The target was a bacterial HPt domain-containing protein: MNELKYDIKKIVEFLGGGIDETIIASLIGIFVSSVNDEFPAFAEAVAADDRSAIHKIGHKLKGSSANLGFEYFRKLCEDLEQHARNDLDFDYKAAFEQLGTEKQSIEEWFDSVKADYGL

The starting antibody Fv, numbered sequentially along each chain, was: VH: QVQLQQSGAELVKPGASVKLSCTPSGFSLRYLLIQWVKQRPEQGLEWIGRILSASDYKKYDPKFQGKATITADTSSNTAYLQLSSLTSEDTAVYYCASGNAFDGFFIAFAYWGQGTTVTVSS VL: DIEMTQSPSSLGVSVGEKVTMSCKSSQNLLYSGNGINFLAWYQQKPGQSPKLLIYWASNRYSGVPDRFTGTGSGTDFTLTISSVKAEDLAVYYCQQSYDVPFTFGAGTKLELK

Modelled complex:
């Protein structure tokens, strides 16, 4: 059987430091809400090839994803951010499509587990 | 850098209650794990508890349960510390502090308010 | 609760000297899951709020000068100031974030002569 892509207990076991499952679940909920709030502006920035906006939004979402173990999401944000920061030619649309797929994967996983935490 | 703005000094009588406020300047409270810390010269720094306002998550040091009530109001972007049944032991400076959920340092107190002095007159 | 013991309680130094202060915890702060020591150092200057210097025992927070170094692991930690400046007059606190309630040491007061 395939392992779960994400696991709150494993995130907590890795992080330690006065962190518990309730904190992590709550922060994932905040993360999902934040991504949903930012995604329309991010899509517009990519469609317009607005390097300044891509850099700014990518940086923000990279930071918020790093703390929650969403490493692939973080890496995609980093790729978008760094290429835009340096004004480099890059397939921003393809990278953003991959980011959208990963966003949906995280949301579907979280929807499947959030009830366990009263969410 | 996030700035945490705290309410002004309080002079209160024993047995009263006081409510202290902490407002992030230009930043949403929903992304902050707000911590409250008490400081007396003889007692050093004591952690009171924390709140994650977006989820109503709270945790207290057992020593402060019944003394302290931590709340937050997302509409005013403000966290609160209420202290009840005040005694001379409650005379202290009270800080709010936070790590930013997006900086990966939930457990480090990277941002500190300026502190609120509470004086309980005997 | 995890007890944090700092020494010395105060320390008099001259500008340019190297200083070292100790922080000891009653429990191991090294988390086996990720290899992180959940120990932070704060500086508090007179009349000011605390300021984060070091997190995870050895990582300088953004904007903290290179003269501040955190070392140690497990239960024994050290803050070193390689060449003290007049502006370093403060009380230095260690704090564990391994488990709640979070606890602080009593502080080391650095006094310039």
């Amino acid at each position: 059987m395939n392992e779960l892509k994400y696991d709150i207990k494993k995130i907590v076991e890795f992080l330690g430091g006065g962190i518990d499952e309730t904190i992590i679940a709550s922060l994932i909920g905040i993360f999902v809400s934040s991504v949903n709030d930012e995604f329309p502006a991010f899509a517009e920035a990519v469609a317009a090839d607005d390097r300044s906006a891509i850099h700014k939004i990518g940086h923000k979402l990279k930071g918020s994803s790093a703390n929650l173990g969403f490493e692939y999401f973080r890496k995609l944000c980093e790729d978008l951010e760094q290429h835009a920061r340096n004004d480099l030619d890059f397939d921003y649309k393809a990278a953003f499509e991959q980011l959208g797929t990963e966003k949906q994967s995280i949301e579907e996983w979280f929807d499947s587990v959030k009830a366990d935490y009263g969410l | 850098q996030v700035q945490l703005q705290q309410s002004g000094a309080e002079l209160v009588k024993p047995g009263a209650s006081v409510k202290l406020s902490c407002t992030p300047s230009g930043f949403s409270l929903r992304y902050l794990l707000i911590q409250w810390v008490k400081q007396r010269p003889e007692q050093g720094l004591e952690w009171i508890g924390r709140i994650l306002s977006a989820s109503d998550y709270k945790k207290y040091d057992p020593k402060f349960q019944g003394k302290a009530t931590i709340t937050a109001d997302t509409s005013s972007n403000t966290a609160y510390l209420q202290l009840s049944s005040l005694t001379s032991e409650d005379t202290a400076v009270y800080y709010c502090a936070s790590g930013n959920a997006f900086d990966g340092f939930f457990i480090a107190f990277a941002y500190w308010g300026q502190g609120t002095t509470v004086t309980v007159s005997s | 609760d995890i007890e944090m013991t700092q020494s010395p309680s105060s320390l008099g130094v001259s500008v340019g000297e190297k200083v070292t202060m100790s922080c000891k915890s009653s429990q191991n702060l090294l988390y086996s899951g990720n290899g992180i020591n959940f120990l932070a150092w704060y500086q508090q200057k007179p009349g000011q709020s605390p300021k984060l210097l070091i997190y995870w025992a050895s990582n300088r927070y953004s904007g903290v000068p290179d003269r501040f170094t955190g070392t140690g692991s497990g239960t024994d930690f050290t803050l070193t100031i390689s060449s003290v400046k007049a502006e370093d007059l403060a009380v230095y606190y260690c704090q564990q974030s391994y488990d709640v309630p979070f606890t602080f040491g009593a502080g080391t007061k650095l006094e310039l002569k």

All structures and binding outcomes described here were predicted by computation, and none was measured in an assay.

The first trial made heavy-chain Tyr31→Phe/Phe102→Tyr, and the predicted effect was negative. Position 31, in CDR-H1, lay against target Ile30 with or without its hydroxyl. In CDR-H3, Phe102 had rested on target Ser64, whereas tyrosine found no stable partner. The pose shifted, and packing on target Phe14, Leu15 and Asn67 was lost elsewhere. The added hydroxyl was the likelier cause, though neither mutation was tested alone. The starting design remained the parent sequence.

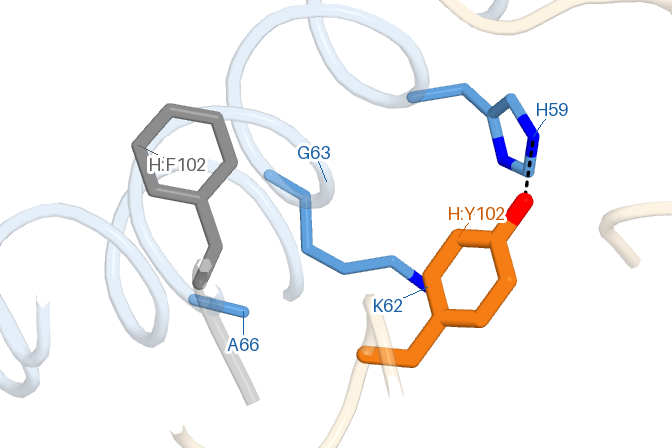
Heavy-chain Phe102→Tyr, with the old binder laid onto the new pose, the old side chain in gray, the new one in orange, and target His59, Lys62, Gly63 and Ala66 in blue. Each close-up shows one of several predicted models, with close polar atoms joined by dashes; the description keeps to bonds found in a majority of the models.

Heavy-chain Gly104→Pro/light-chain Asp99→Ser followed in trial 2, with a positive predicted effect. Before and after, these CDR3 positions only grazed target Asn67 and Gly18, respectively. The gains appeared nearby: heavy-chain Asp103 made a backbone hydrogen bond to Asn67, while light-chain Ser97 bonded backbone to backbone with Gly18 and light-chain Phe102 settled against it. Adjusted loop geometry may have outweighed some lost packing on target Phe14 and Asn67. Both mutations entered the parent sequence.

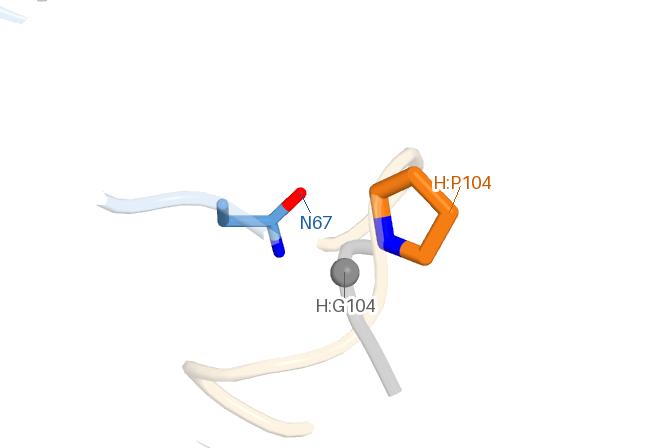
Heavy-chain Gly104→Pro beside target Asn67.

For trial 3, heavy-chain Tyr57→Ile/Phe106→Trp, the predicted effect was negative. Tyr57, in CDR-H2, had hydrogen-bonded to target Asp20 and touched Asp20, Thr22 and Ile23. The shorter, nonpolar isoleucine kept only the last two contacts. Tryptophan at 106 reached target Leu27 as well as Ile19, but light-chain Ser97 and Phe102 lost their hold on target Gly18. These losses plausibly cost more than the larger ring gained, and the pair was dropped.

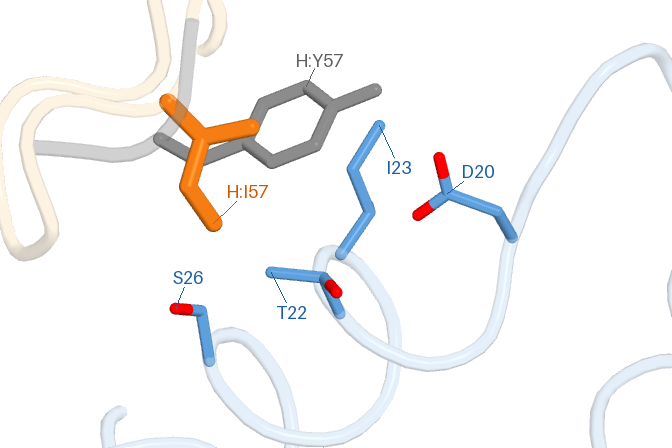
Heavy-chain Tyr57→Ile with target Asp20, Thr22, Ile23 and Ser26.

Trial 4 introduced heavy-chain Arg50→His/Phe102→Arg and had a strongly negative predicted effect. No reliable pose emerged, so only the old contacts could be interpreted. Arg50, in CDR-H2, had hydrogen-bonded to the backbone of target Gly18, which histidine might be too short to reach. Phe102 had packed against target Ile30, Phe31 and Ser64, a largely nonpolar patch where a charge would probably be costly. Either mutation could have been responsible, and neither was kept.

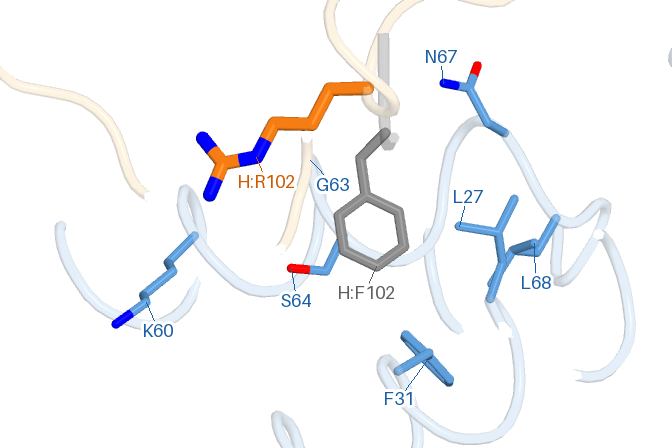
Heavy-chain Phe102→Arg with target residues including Leu27, Phe31, Ser64 and Asn67.

In trial 5, heavy-chain Ile107→Leu alone gave a positive predicted effect. Isoleucine at this CDR-H3 position had touched only target Ile19, while leucine covered Gly17, Gly18 and Ile19. The two side chains are equal in size but branch at different carbons, so the gain probably came from a closer fit to the glycine-rich loop. Leu107 joined the parent sequence.

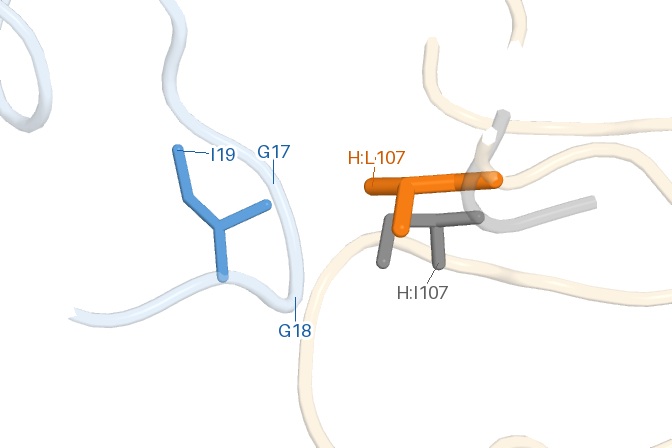
Heavy-chain Ile107→Leu with target Gly17, Gly18 and Ile19.

Trial 6 tested heavy-chain Asp103→Phe, whose predicted effect was strongly negative. The backbone hydrogen bond to target Asn67 gave way to simple packing. Neighboring heavy-chain Phe102 also came off target Ile30 and Phe31, and heavy-chain Tyr57 lost its bond to target Asp20. The bulky ring seemed to have displaced CDR-H3, illustrating how a backbone contact can depend on the side chain. Asp103 stayed.

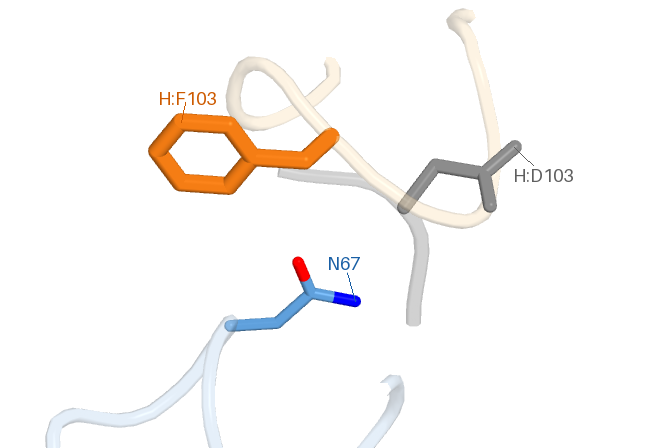
Heavy-chain Asp103→Phe next to target Asn67.

The predicted effect of heavy-chain Ala54→Ile, in trial 7, was about neutral. The larger CDR-H2 residue kept its contact with target Ile30 and added Ser26, but heavy-chain Leu52 lost touch with target Leu27. Gain and loss apparently canceled, and the parent sequence was unchanged.

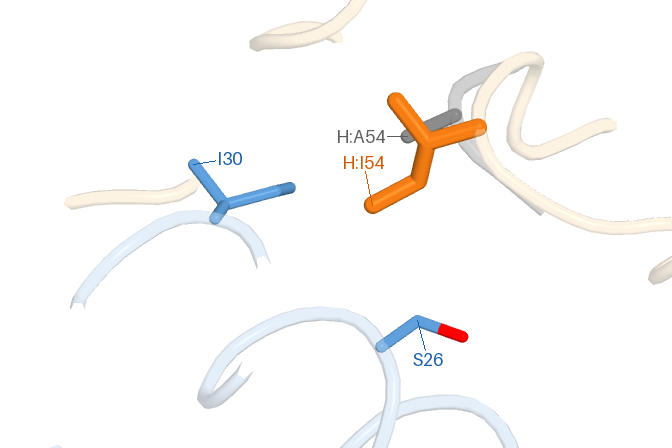
Heavy-chain Ala54→Ile with target Ser26 and Ile30.

Trial 8, heavy-chain Pro104→Arg, also had a roughly neutral predicted effect. Arginine lay against target Asn67, which proline had only brushed, and heavy-chain Arg30 gained a salt bridge to target Asp37. These additions brought no clear benefit, and the mutation was not kept. Its tolerance suggested that proline's rigidity was not essential here.

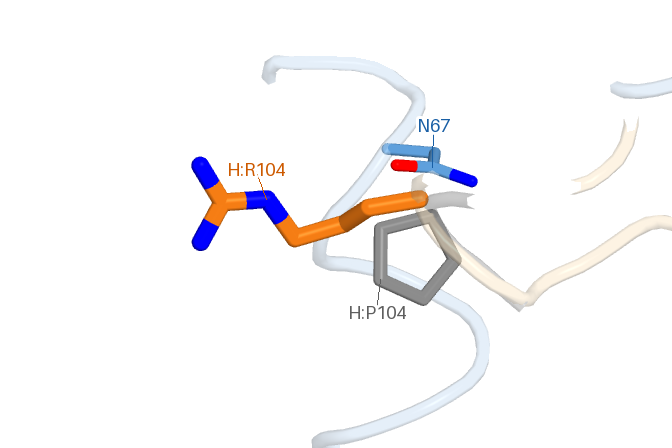
Heavy-chain Pro104→Arg beside target Asn67.

Trial 9 combined heavy-chain Tyr31→Trp/light-chain Val100→Leu, for a negative predicted effect. Tryptophan met target Ile30 just as tyrosine had, while leucine in CDR-L3 lost valine's marginal contact with target Gly18. Such small differences did not explain the result. Both mutations were discarded.

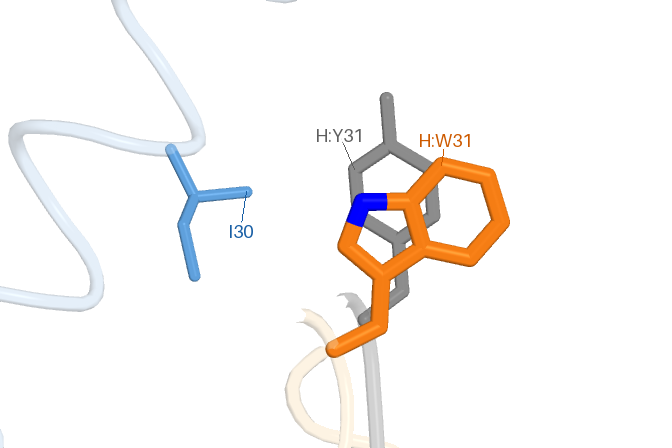
Heavy-chain Tyr31→Trp with target Ile30.

With heavy-chain Ala101→Ile/light-chain Tyr98→Arg in trial 10, the predicted effect was positive. Alanine had scarcely reached target Leu27 and Asn67, whereas isoleucine packed against Leu27 and Ile30 and made a backbone hydrogen bond to Asn67. Light-chain position 98 kept its backbone bond to target Gly18. In exchange, heavy-chain Tyr57 lost its bond to target Asp20, and heavy-chain Phe102 and Phe106 left target Ile30 and Ile19, respectively. Better filling of the nonpolar helix face was a plausible explanation, although the isoleucine was never tested alone. The pair was carried forward.

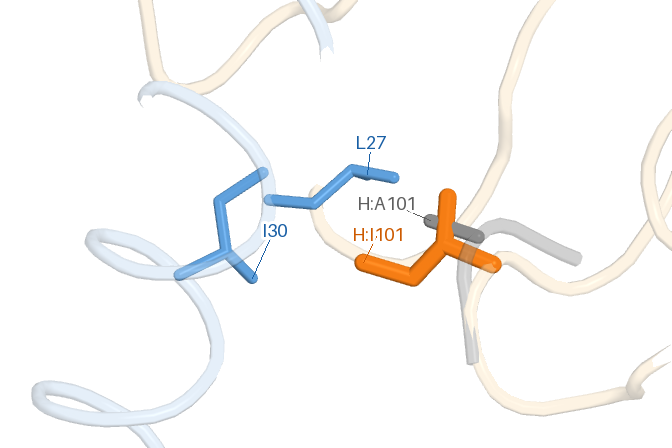
Heavy-chain Ala101→Ile with target Leu27 and Ile30.

Light-chain Leu30→Phe, in trial 11, was essentially neutral in predicted effect. Neither residue at this CDR-L1 position made lasting contact with the target, so the ring presumably had nothing to engage. Leucine was retained.

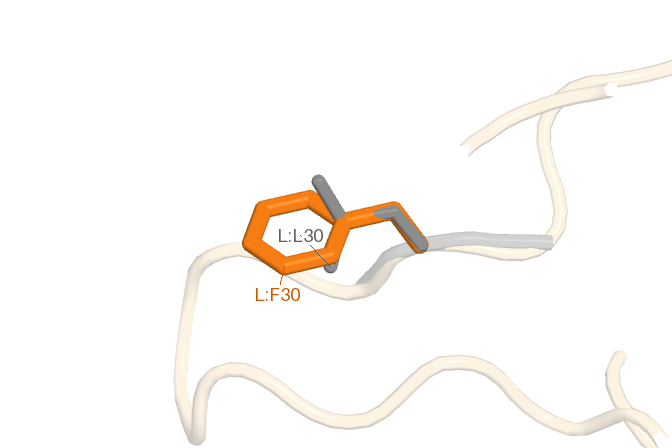
Light-chain Leu30→Phe, with no target residue near enough to draw.

Trial 12 made heavy-chain Arg30→Lys/Leu52→Ile, and the predicted effect was close to neutral. Lysine gave up arginine's hydrogen bond to target Ser33 and only skimmed Ile30 and Asp37. Position 52 traded target Leu27 and Ile30 for Ile23 while keeping Ser26, and heavy-chain Phe106 regained target Ile19. The contacts seemed merely redistributed, and the parent sequence stood.

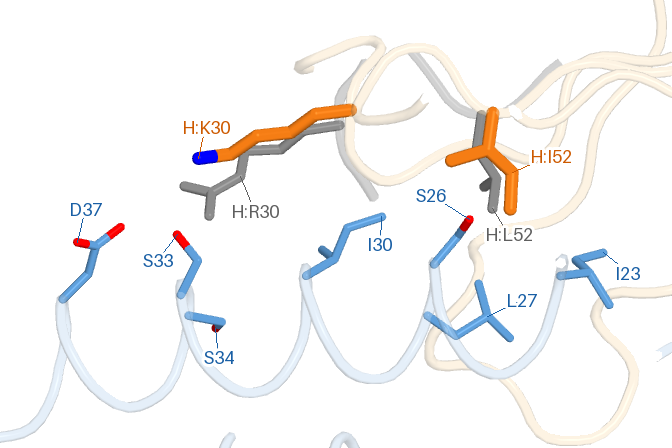
Heavy-chain Arg30→Lys/Leu52→Ile with target residues including Ile23, Ser26, Leu27, Ile30, Ser33 and Asp37.

In trial 13, light-chain Ser97→Asp had no appreciable predicted effect. The hydrogen bond to target Gly18 joined two backbones and survived the new side chain, although light-chain Tyr31 slipped off target Leu15. The mutation was not adopted.

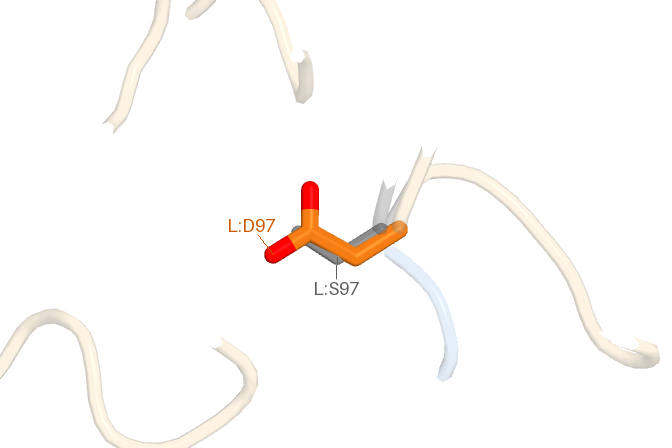
Light-chain Ser97→Asp, with no target residue close enough to be shown.

Trial 14 turned to light-chain Tyr31→Trp, with a near-neutral predicted effect. Both aromatic residues hydrogen-bonded to the backbone of target Glu13, while packing moved from Glu13, Leu15 and Gly16 to Gly16 and Gly17. Either ring appeared to suit this edge of the target loop, and tyrosine remained.

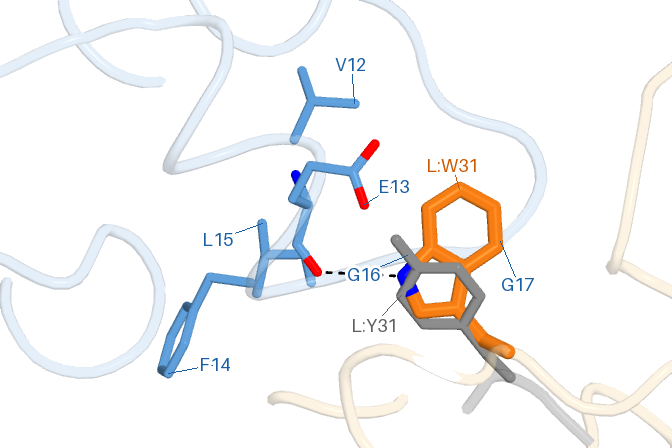
Light-chain Tyr31→Trp alongside target Val12 through Gly17.

For heavy-chain Arg30→Lys/light-chain Gly33→Lys, in trial 15, the predicted effect was again about neutral. Heavy-chain Lys30 exchanged the bond to target Ser33 for a salt bridge with Asp37. Light-chain Lys33 packed against target Glu13 and formed a salt bridge with it, where glycine had made no stable contact. Surface ion pairs often barely repay the cost of shedding water, which may have applied here. Neither mutation was kept.

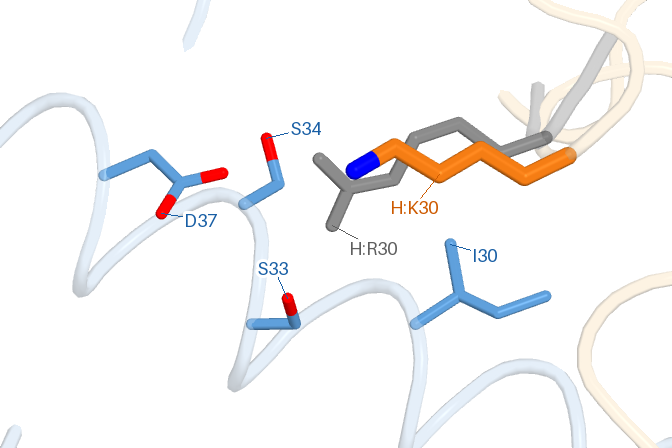
Heavy-chain Arg30→Lys with target Ile30, Ser33, Ser34 and Asp37.

The best design overall was the parent sequence established in trial 10: VH: QVQLQQSGAELVKPGASVKLSCTPSGFSLRYLLIQWVKQRPEQGLEWIGRILSASDYKKYDPKFQGKATITADTSSNTAYLQLSSLTSEDTAVYYCASGNIFDPFFLAFAYWGQGTTVTVSS VL: DIEMTQSPSSLGVSVGEKVTMSCKSSQNLLYSGNGINFLAWYQQKPGQSPKLLIYWASNRYSGVPDRFTGTGSGTDFTLTISSVKAEDLAVYYCQQSRSVPFTFGAGTKLELK

It carried heavy-chain Ala101→Ile/Gly104→Pro/Ile107→Leu and light-chain Tyr98→Arg/Asp99→Ser. Relative to the start, their combined predicted effect was strongly positive, and the interface was modeled with confidence.

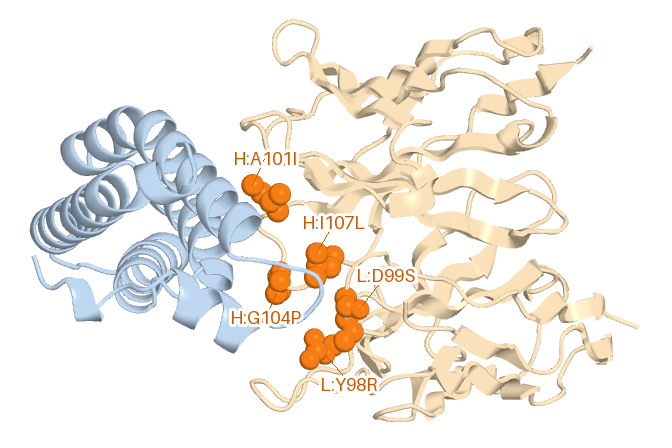
The whole final complex, with the target in pale blue, the binder in pale orange and side chains that differ from the start as orange spheres.

The predictions favored a binder that engaged two regions of this target. The first was the helical surface around Ile23, Leu27, Ile30 and Phe31, which suited nonpolar side chains: aliphatic ones at heavy-chain 52 and 101, and aromatic ones at heavy-chain 31, 57, 102 and 106. Backbone hydrogen bonds from heavy-chain Ile101 and Asp103 to target Asn67 accompanied this packing.

The second was the stretch from target Glu13 through the glycine-rich loop to Ile19, where the predictions favored close fit and hydrogen bonds to the backbone. Leucine at heavy-chain 107 was the only improvement isolated by a single mutation. Heavy-chain Arg50 and the backbones of light-chain 97 and 98 held target Gly18, while an aromatic hydrogen-bond donor suited light-chain 31.

The predictions argued most directly against phenylalanine at heavy-chain 103. They also disfavored the pairs that put tyrosine or arginine at heavy-chain 102, shortened heavy-chain Arg50 or Tyr57, or enlarged heavy-chain 31 together with light-chain 100. Added salt bridges and bulk away from the interface brought no clear predicted gain.